Scientist: The target is NADH pyrophosphatase from Bacilli.

Target sequence: MNYIQEMRKVIGTKMLMTVGCGIIIERNGQILLQHRKDDDVWGIPGGVMEPGETFEETAVRETLEETGLKVEDLKLFGLYSGEEGFAEYANGDQIFSVQIIFHATDFAGELIQDAEESKEHRFFSPDQFPHLNPHQARFILDWVHQPNLPILK

Starting minibinder sequence: LPGETPEERLARLAMLNVLMYFSYAPEAAIVKSAWEAVGGETATVDRVAERLRAEGHPELAADVEARGAKIRRDQEENTVLYPF

In silico complex, binder last:
Amino acid sequence: MNYIQEMRKVIGTKMLMTVGCGIIIERNGQILLQHRKDDDVWGIPGGVMEPGETFEETAVRETLEETGLKVEDLKLFGLYSGEEGFAEYANGDQIFSVQIIFHATDFAGELIQDAEESKEHRFFSPDQFPHLNPHQARFILDWVHQPNLPILK
Amino acid sequence: LPGETPEERLARLAMLNVLMYFSYAPEAAIVKSAWEAVGGETATVDRVAERLRAEGHPELAADVEARGAKIRRDQEENTVLYPF
Repeated sequence: MNYIQEMRKVIGTKMLMTVGCGIIIERNGQILLQHRKDDDVWGIPGGVMEPGETFEETAVRETLEETGLKVEDLKLFGLYSGEEGFAEYANGDQIFSVQIIFHATDFAGELIQDAEESKEHRFFSPDQFPHLNPHQARFILDWVHQPNLPILK
Repeated sequence: LPGETPEERLARLAMLNVLMYFSYAPEAAIVKSAWEAVGGETATVDRVAERLRAEGHPELAADVEARGAKIRRDQEENTVLYPF
């Protein structure tokens, strides 16, 4: 049982703060996006920190699980907080995600195209981006436009 | 919202998801303007789509309706977009 599931047993639907960690994986001016099975929007690989992990451990673990890629030499891209981290679910569950975003170009392995958590993974150039997960759009678009790192938002 | 019924809450959440879905699209301002014109916080997907058609945006209205229908199905299954 993961951290979120355990906390829901204790706090019910009340606001749960989480730390999300993700990686902007870049190859040849394109970044890896994934299309989740339960939505029609695309985002970067990543997931929620488990107690005891470092930010990098979370990002690497979630990326390997979701994509099959082993990513190395992570650079801090940005720290994201505020309104776009909020989500409220139909069952009443409330979450606020603080997001720690890395950038990397060094990776190995083969993409898993039918991972249980995602429908598809694909590299996109900025001029061909699909519909983005709105919780993630600001840091994906910051990658397109912002040269000064790390970003603090 | 204060005084909001459970059905009104689900309709509001669906409309907010639609706004979020379009917020980074070129059409964002058009959708938001229609949403404001038909009640803002009390606007429904159907009312926004009706307004968009009246303003000469039938394809965008259809896209808004399609997203709204997907959100209604997701709400019935209690699945929602995650930050991660």

Colleague: All the structures and binding outcomes here are computer predictions, not measurements.

Scientist: What does M20N do to the binder?

Colleague: M20, in helix 1, rests against the target's P134 and H135. The mutant is predicted to bind more weakly, and it has no reliable pose. Asparagine is shorter and more polar than methionine, so it probably covers these two rings less well.

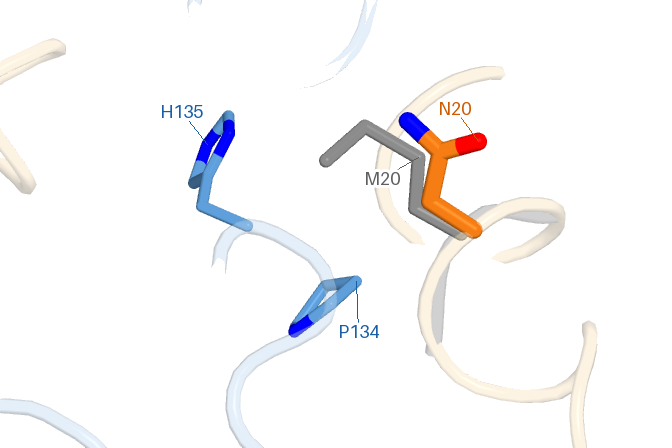
M20N overlaid on the baseline pose, with the old side chain in gray, the new one in orange and target residues P134 and H135 in blue. Each close-up shows one of several predicted models, with close polar atoms joined by dashes; only those that persist from model to model count as bonds in the text.

Scientist: What about L10Y, in the same helix?

Colleague: L10 lies against the target's A90. Tyrosine underperforms in silico, and its contacts are uncertain. A large aromatic ring may fit poorly where leucine meets the small alanine side chain.

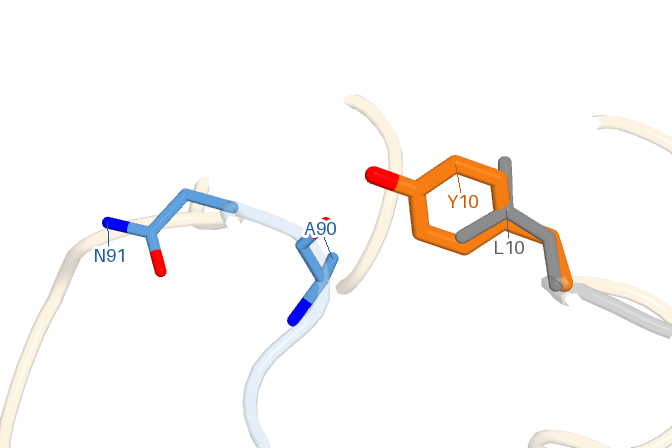
L10Y laid onto the baseline pose, beside target residues A90 and N91.

Scientist: How does Y24E fare?

Colleague: Y24 sits in a binder loop, hydrogen bonding to the target's E84 and leaning on A137 and L141. The substitution is expected to reduce affinity. No dependable structure emerges, but glutamate would remove the ring and could bring a negative charge close to E84.

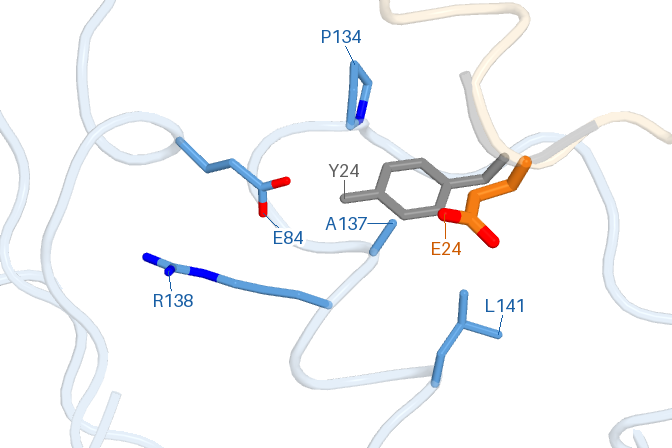
Y24E overlaid on the baseline pose, with target residues E84, A137, R138 and L141.

Scientist: And the opposite charge, Y24R?

Colleague: It replaces the same tyrosine facing the target's E84, A137 and L141, and it too gives a poorer predicted binder. Its placement is unresolved. Arginine could in principle pair with E84, so the two results suggest that charge cannot make up for the ring's nonpolar packing.

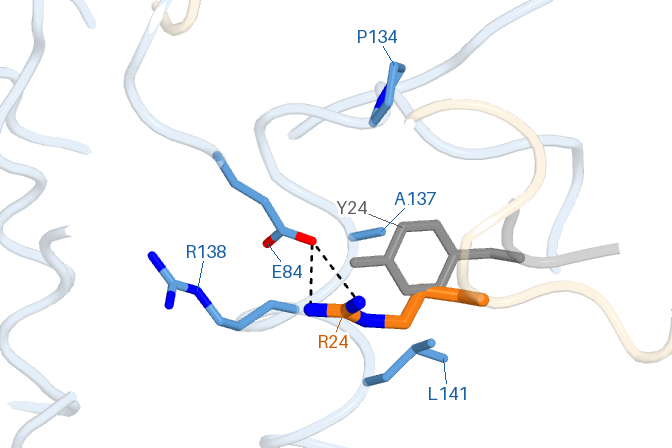
Y24R with target residues E84, P134, A137, R138 and L141.

Scientist: What happens with L10K?

Colleague: This again changes the leucine against the target's A90. The modelled interaction gets weaker, with no trustworthy pose to inspect. Alanine offers lysine no charge partner. Taken with L10Y, this suggests that the position suits a moderately sized, nonpolar side chain.

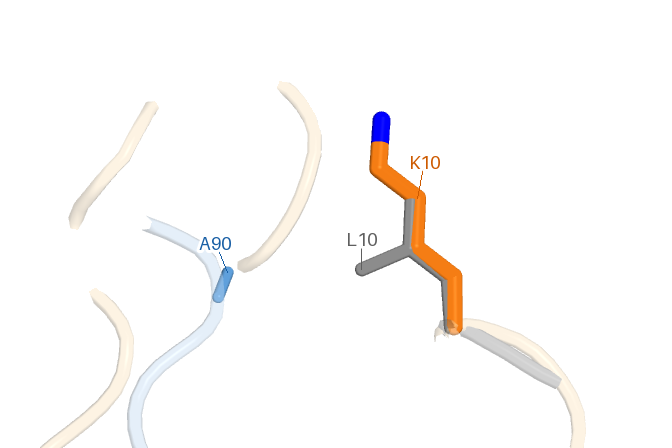
L10K laid onto the baseline pose, next to target residue A90.

Scientist: What about F84N, at the binder's C terminus?

Colleague: F84 occupies a pocket lined by the target's G20, C21, G22, I44, G46, G47, Q99, I101 and F139. Predicted binding is about the same, so the starting design remains the baseline. N84 hydrogen bonds to the target's R36 and, through its backbone, to Q99. Other contacts shift too: binder F22 meets target H131, while binder R67 loses its salt bridge to target D40. The new interactions may offset the lost pocket packing.

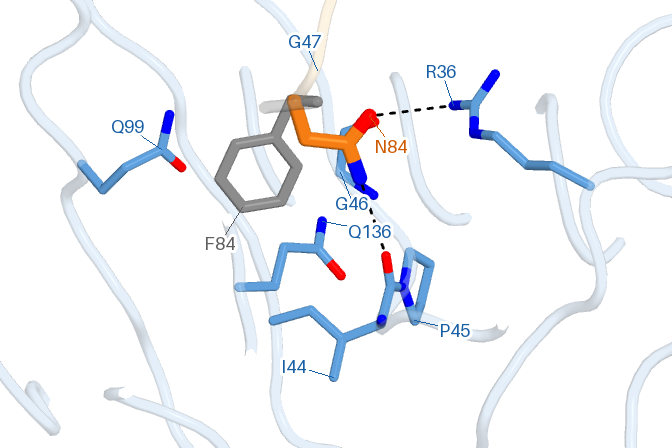
F84N among target residues R36, I44, G46, G47 and Q99.

Scientist: Back in helix 1, how does M20H do?

Colleague: The methionine it replaces covers the target's P134 and H135. This mutant underperforms in silico and cannot be placed with confidence. Both histidine and asparagine are more polar and less flexible than methionine, which may be why neither matches it.

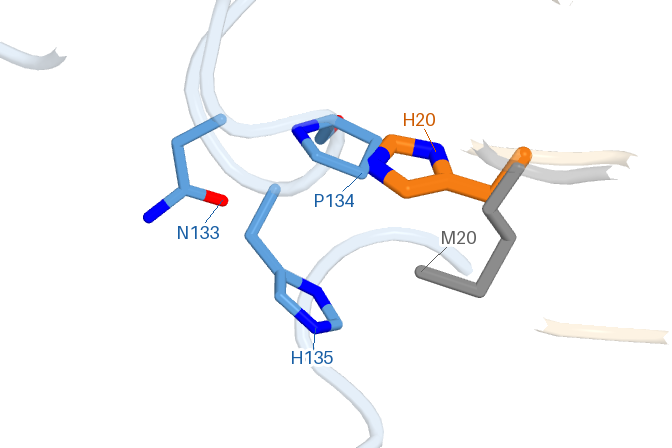
M20H overlaid on the baseline pose, near target residues N133, P134 and H135.

Scientist: What does V80R do?

Colleague: V80, in the binder's C-terminal loop, sits against the target's Y89. The mutant is predicted to bind more weakly. Its contacts are uncertain, but a long, charged arginine plausibly cannot reproduce valine's compact fit against the tyrosine.

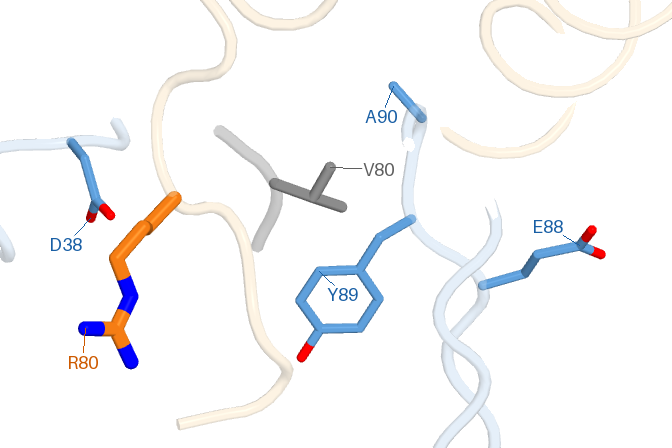
V80R laid onto the baseline pose, with target residues D38, E88, Y89 and A90.

Scientist: And Y21T?

Colleague: Y21 reaches from helix 1 to the target's V41 and H131. Threonine is expected to reduce affinity, so the baseline is still the starting design. There is no reliable bound structure, though threonine is probably too short to span the surface that the ring covers.

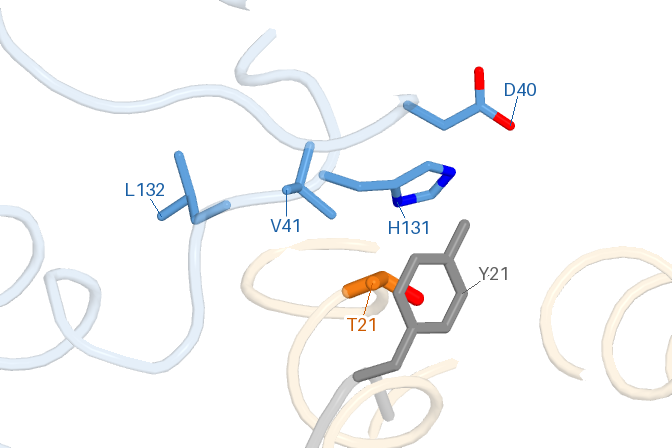
Y21T with target residues D40, V41, H131 and L132.

Scientist: What happens with Q75A, in helix 4?

Colleague: Q75 presses against the target's A90. The mutant is predicted to bind far more tightly and becomes the baseline. A75 only grazes A90, but contacts change elsewhere. Binder R12 gains a salt bridge to target E88, binder L13 meets target Y89, and the backbone of binder Y21 hydrogen bonds to target H131. Meanwhile, binder L10 and N78 lose their packing against target A90 and N91, and binder Y24 loses its hydrogen bond to target E84. Removing the larger, polar glutamine may let the whole binder settle differently.

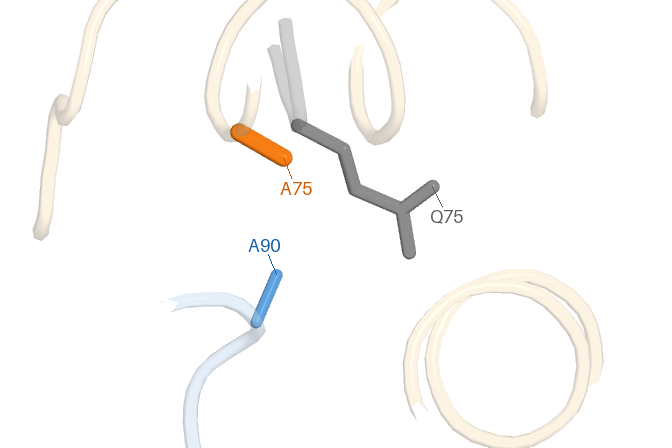
Q75A beside target residue A90.

Scientist: How does L81H fare on that baseline?

Colleague: In this pose, L81 in the C-terminal loop touches the target's D39, and its backbone hydrogen bonds to target Y89. The modelled interaction gets much stronger, and L81H is carried forward with Q75A. Histidine keeps both contacts and also reaches target D38. Binder L13 now meets target A90, and binder R67 trades a salt bridge with target D40 for a hydrogen bond to the backbone of D39. A polar ring probably suits this acidic target loop better than leucine does.

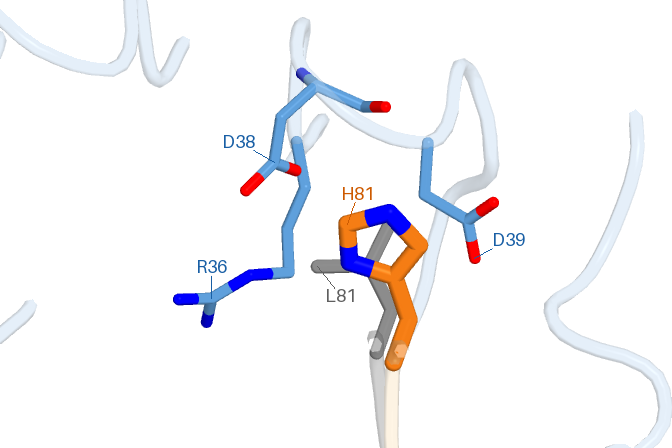
L81H with target residues R36, D38 and D39.

Scientist: What about A14T?

Colleague: A14, in helix 1, makes only glancing contact with the target's A90. The mutant outperforms the baseline in silico, so A14T joins Q75A and L81H. Threonine also just brushes A90, and the contacts do not explain the gain.

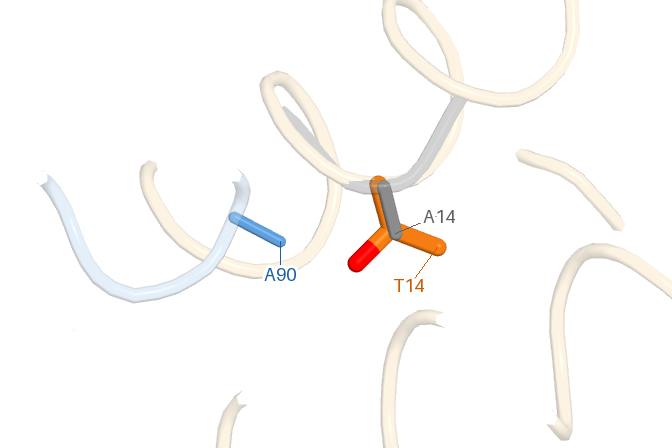
A14T next to target residue A90.

Scientist: And its neighbor, with L13K?

Colleague: L13 lies against the target's E88 and A90. Lysine makes a poorer predicted binder, so leucine stays. K13 keeps both contacts and even adds a salt bridge to E88, while binder K70 loses its packing against target D39. The ion pair may not repay the cost of drawing lysine's charge partly out of water.

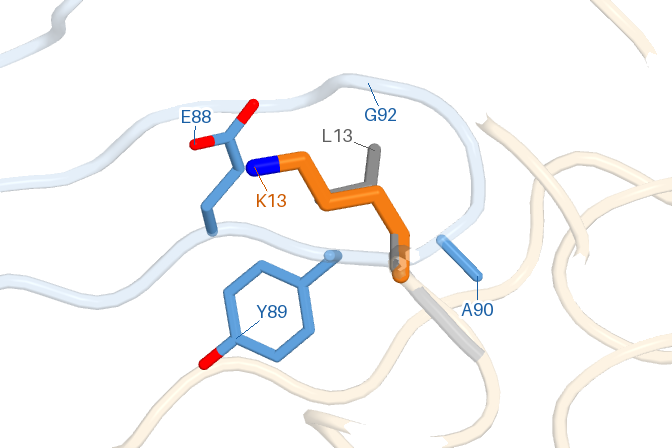
L13K with target residues E88, Y89, A90 and G92.

Scientist: What does A25N do?

Colleague: A25, in a binder loop, is only just in contact with the target's H131. Predicted affinity is essentially unchanged, and the substitution is not kept. Asparagine forms a hydrogen bond to H131, which may be worth little more than the bonds to water it replaces.

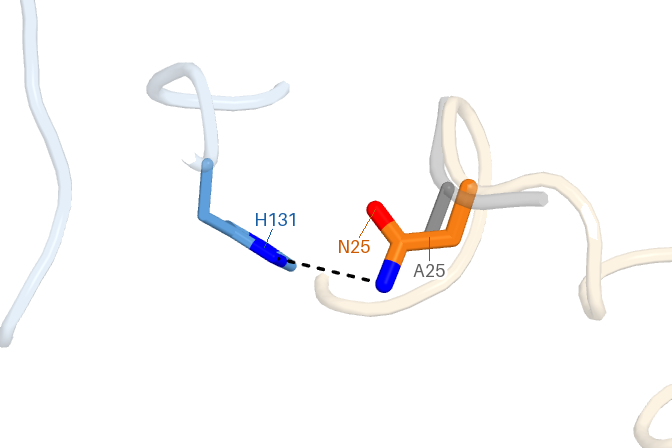
A25N beside target residue H131.

Scientist: How about D74E?

Colleague: D74, in helix 4, lightly touches the target's D38. The mutant performs about as well as the baseline in silico, and aspartate stays. The longer glutamate forms a salt bridge with target R36 but also sits near the negative charge of D38, so attraction and repulsion may cancel. Binder N17 also gains contact with target Y89.

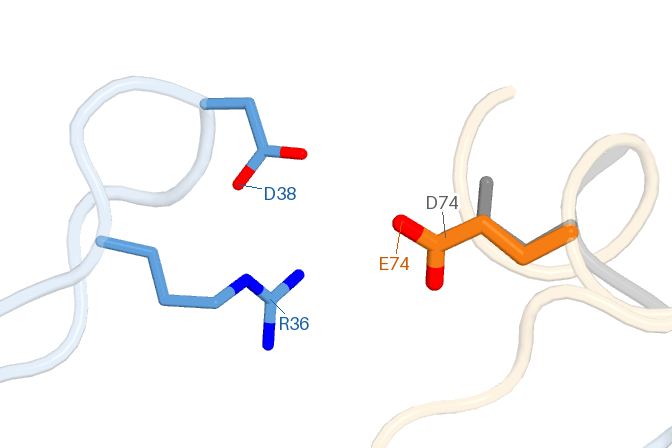
D74E with target residues R36 and D38.

Scientist: What happens with A25E?

Colleague: This replaces the alanine that skims the target's H131. The modelled interaction is about as strong as before, so the baseline holds. E25 hydrogen bonds to H131 and lies against it, while binder Y21 gives up its packing on H131 for contacts with target D39 and P134. Binder R67 loses its salt bridge to D39, and binder K70 its packing there. The gains and losses seem to balance.

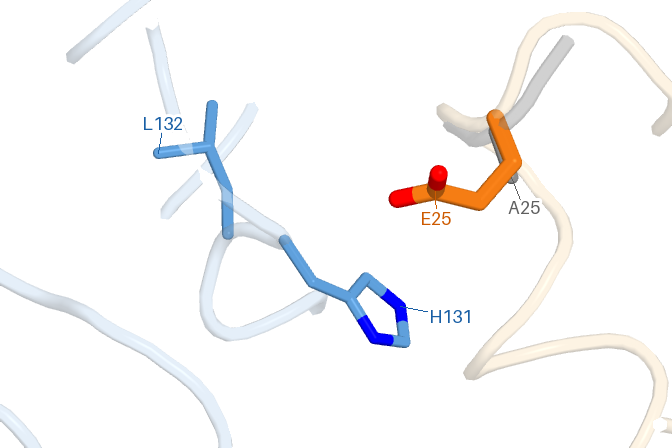
A25E near target residues H131 and L132.

Scientist: Which design is best overall?

Colleague: The one carrying A14T, Q75A and L81H, which is predicted to bind far more tightly than the start and has a confidently modelled interface.

Its sequence: LPGETPEERLARLTMLNVLMYFSYAPEAAIVKSAWEAVGGETATVDRVAERLRAEGHPELAADVEARGAKIRRDAEENTVHYPF

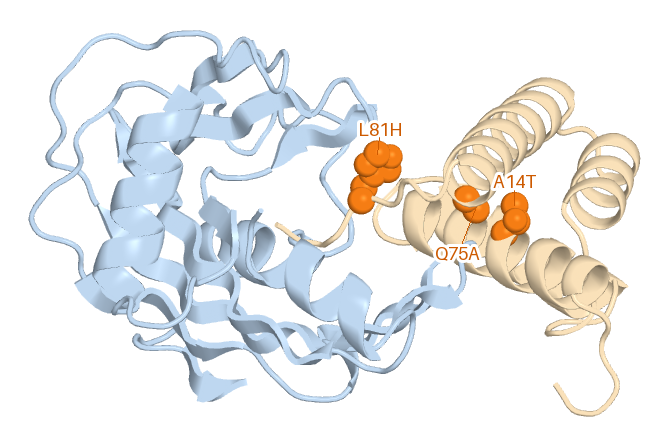
The final complex, with the target in pale blue, the binder in pale orange and the A14T, Q75A and L81H side chains as orange spheres.

Scientist: So what does this target want from a binder?

Colleague: The predictions favor nonpolar and aromatic packing along helix 1 and just beyond it. Binder L10 and L13 cover the target's E88 to A90 stretch, flanked by a salt bridge from binder R9 to E88. Binder M20 meets target P134 and H135, Y21 meets target V41 and H131, and Y24 meets target P134, A137 and L141. Near target A90, the binder does better with a small alanine at 75 and, for unclear reasons, threonine at 14.

In the binder's tail, the predictions favor compact valine at 80 against target Y89, and histidine at 81 against the acidic D38 and D39. Binder Y82 and P83 make broad contacts, though no mutant tests them. F84 fills a pocket, yet asparagine there does about as well in the starting design.

They disfavor tyrosine or lysine at binder position 10, lysine at 13, asparagine or histidine at 20, threonine at 21, either charge at 24 and arginine at 80. An added hydrogen bond or salt bridge is not enough in itself: those at 25 and 74 leave predicted affinity level, and the one at 13 comes with a loss.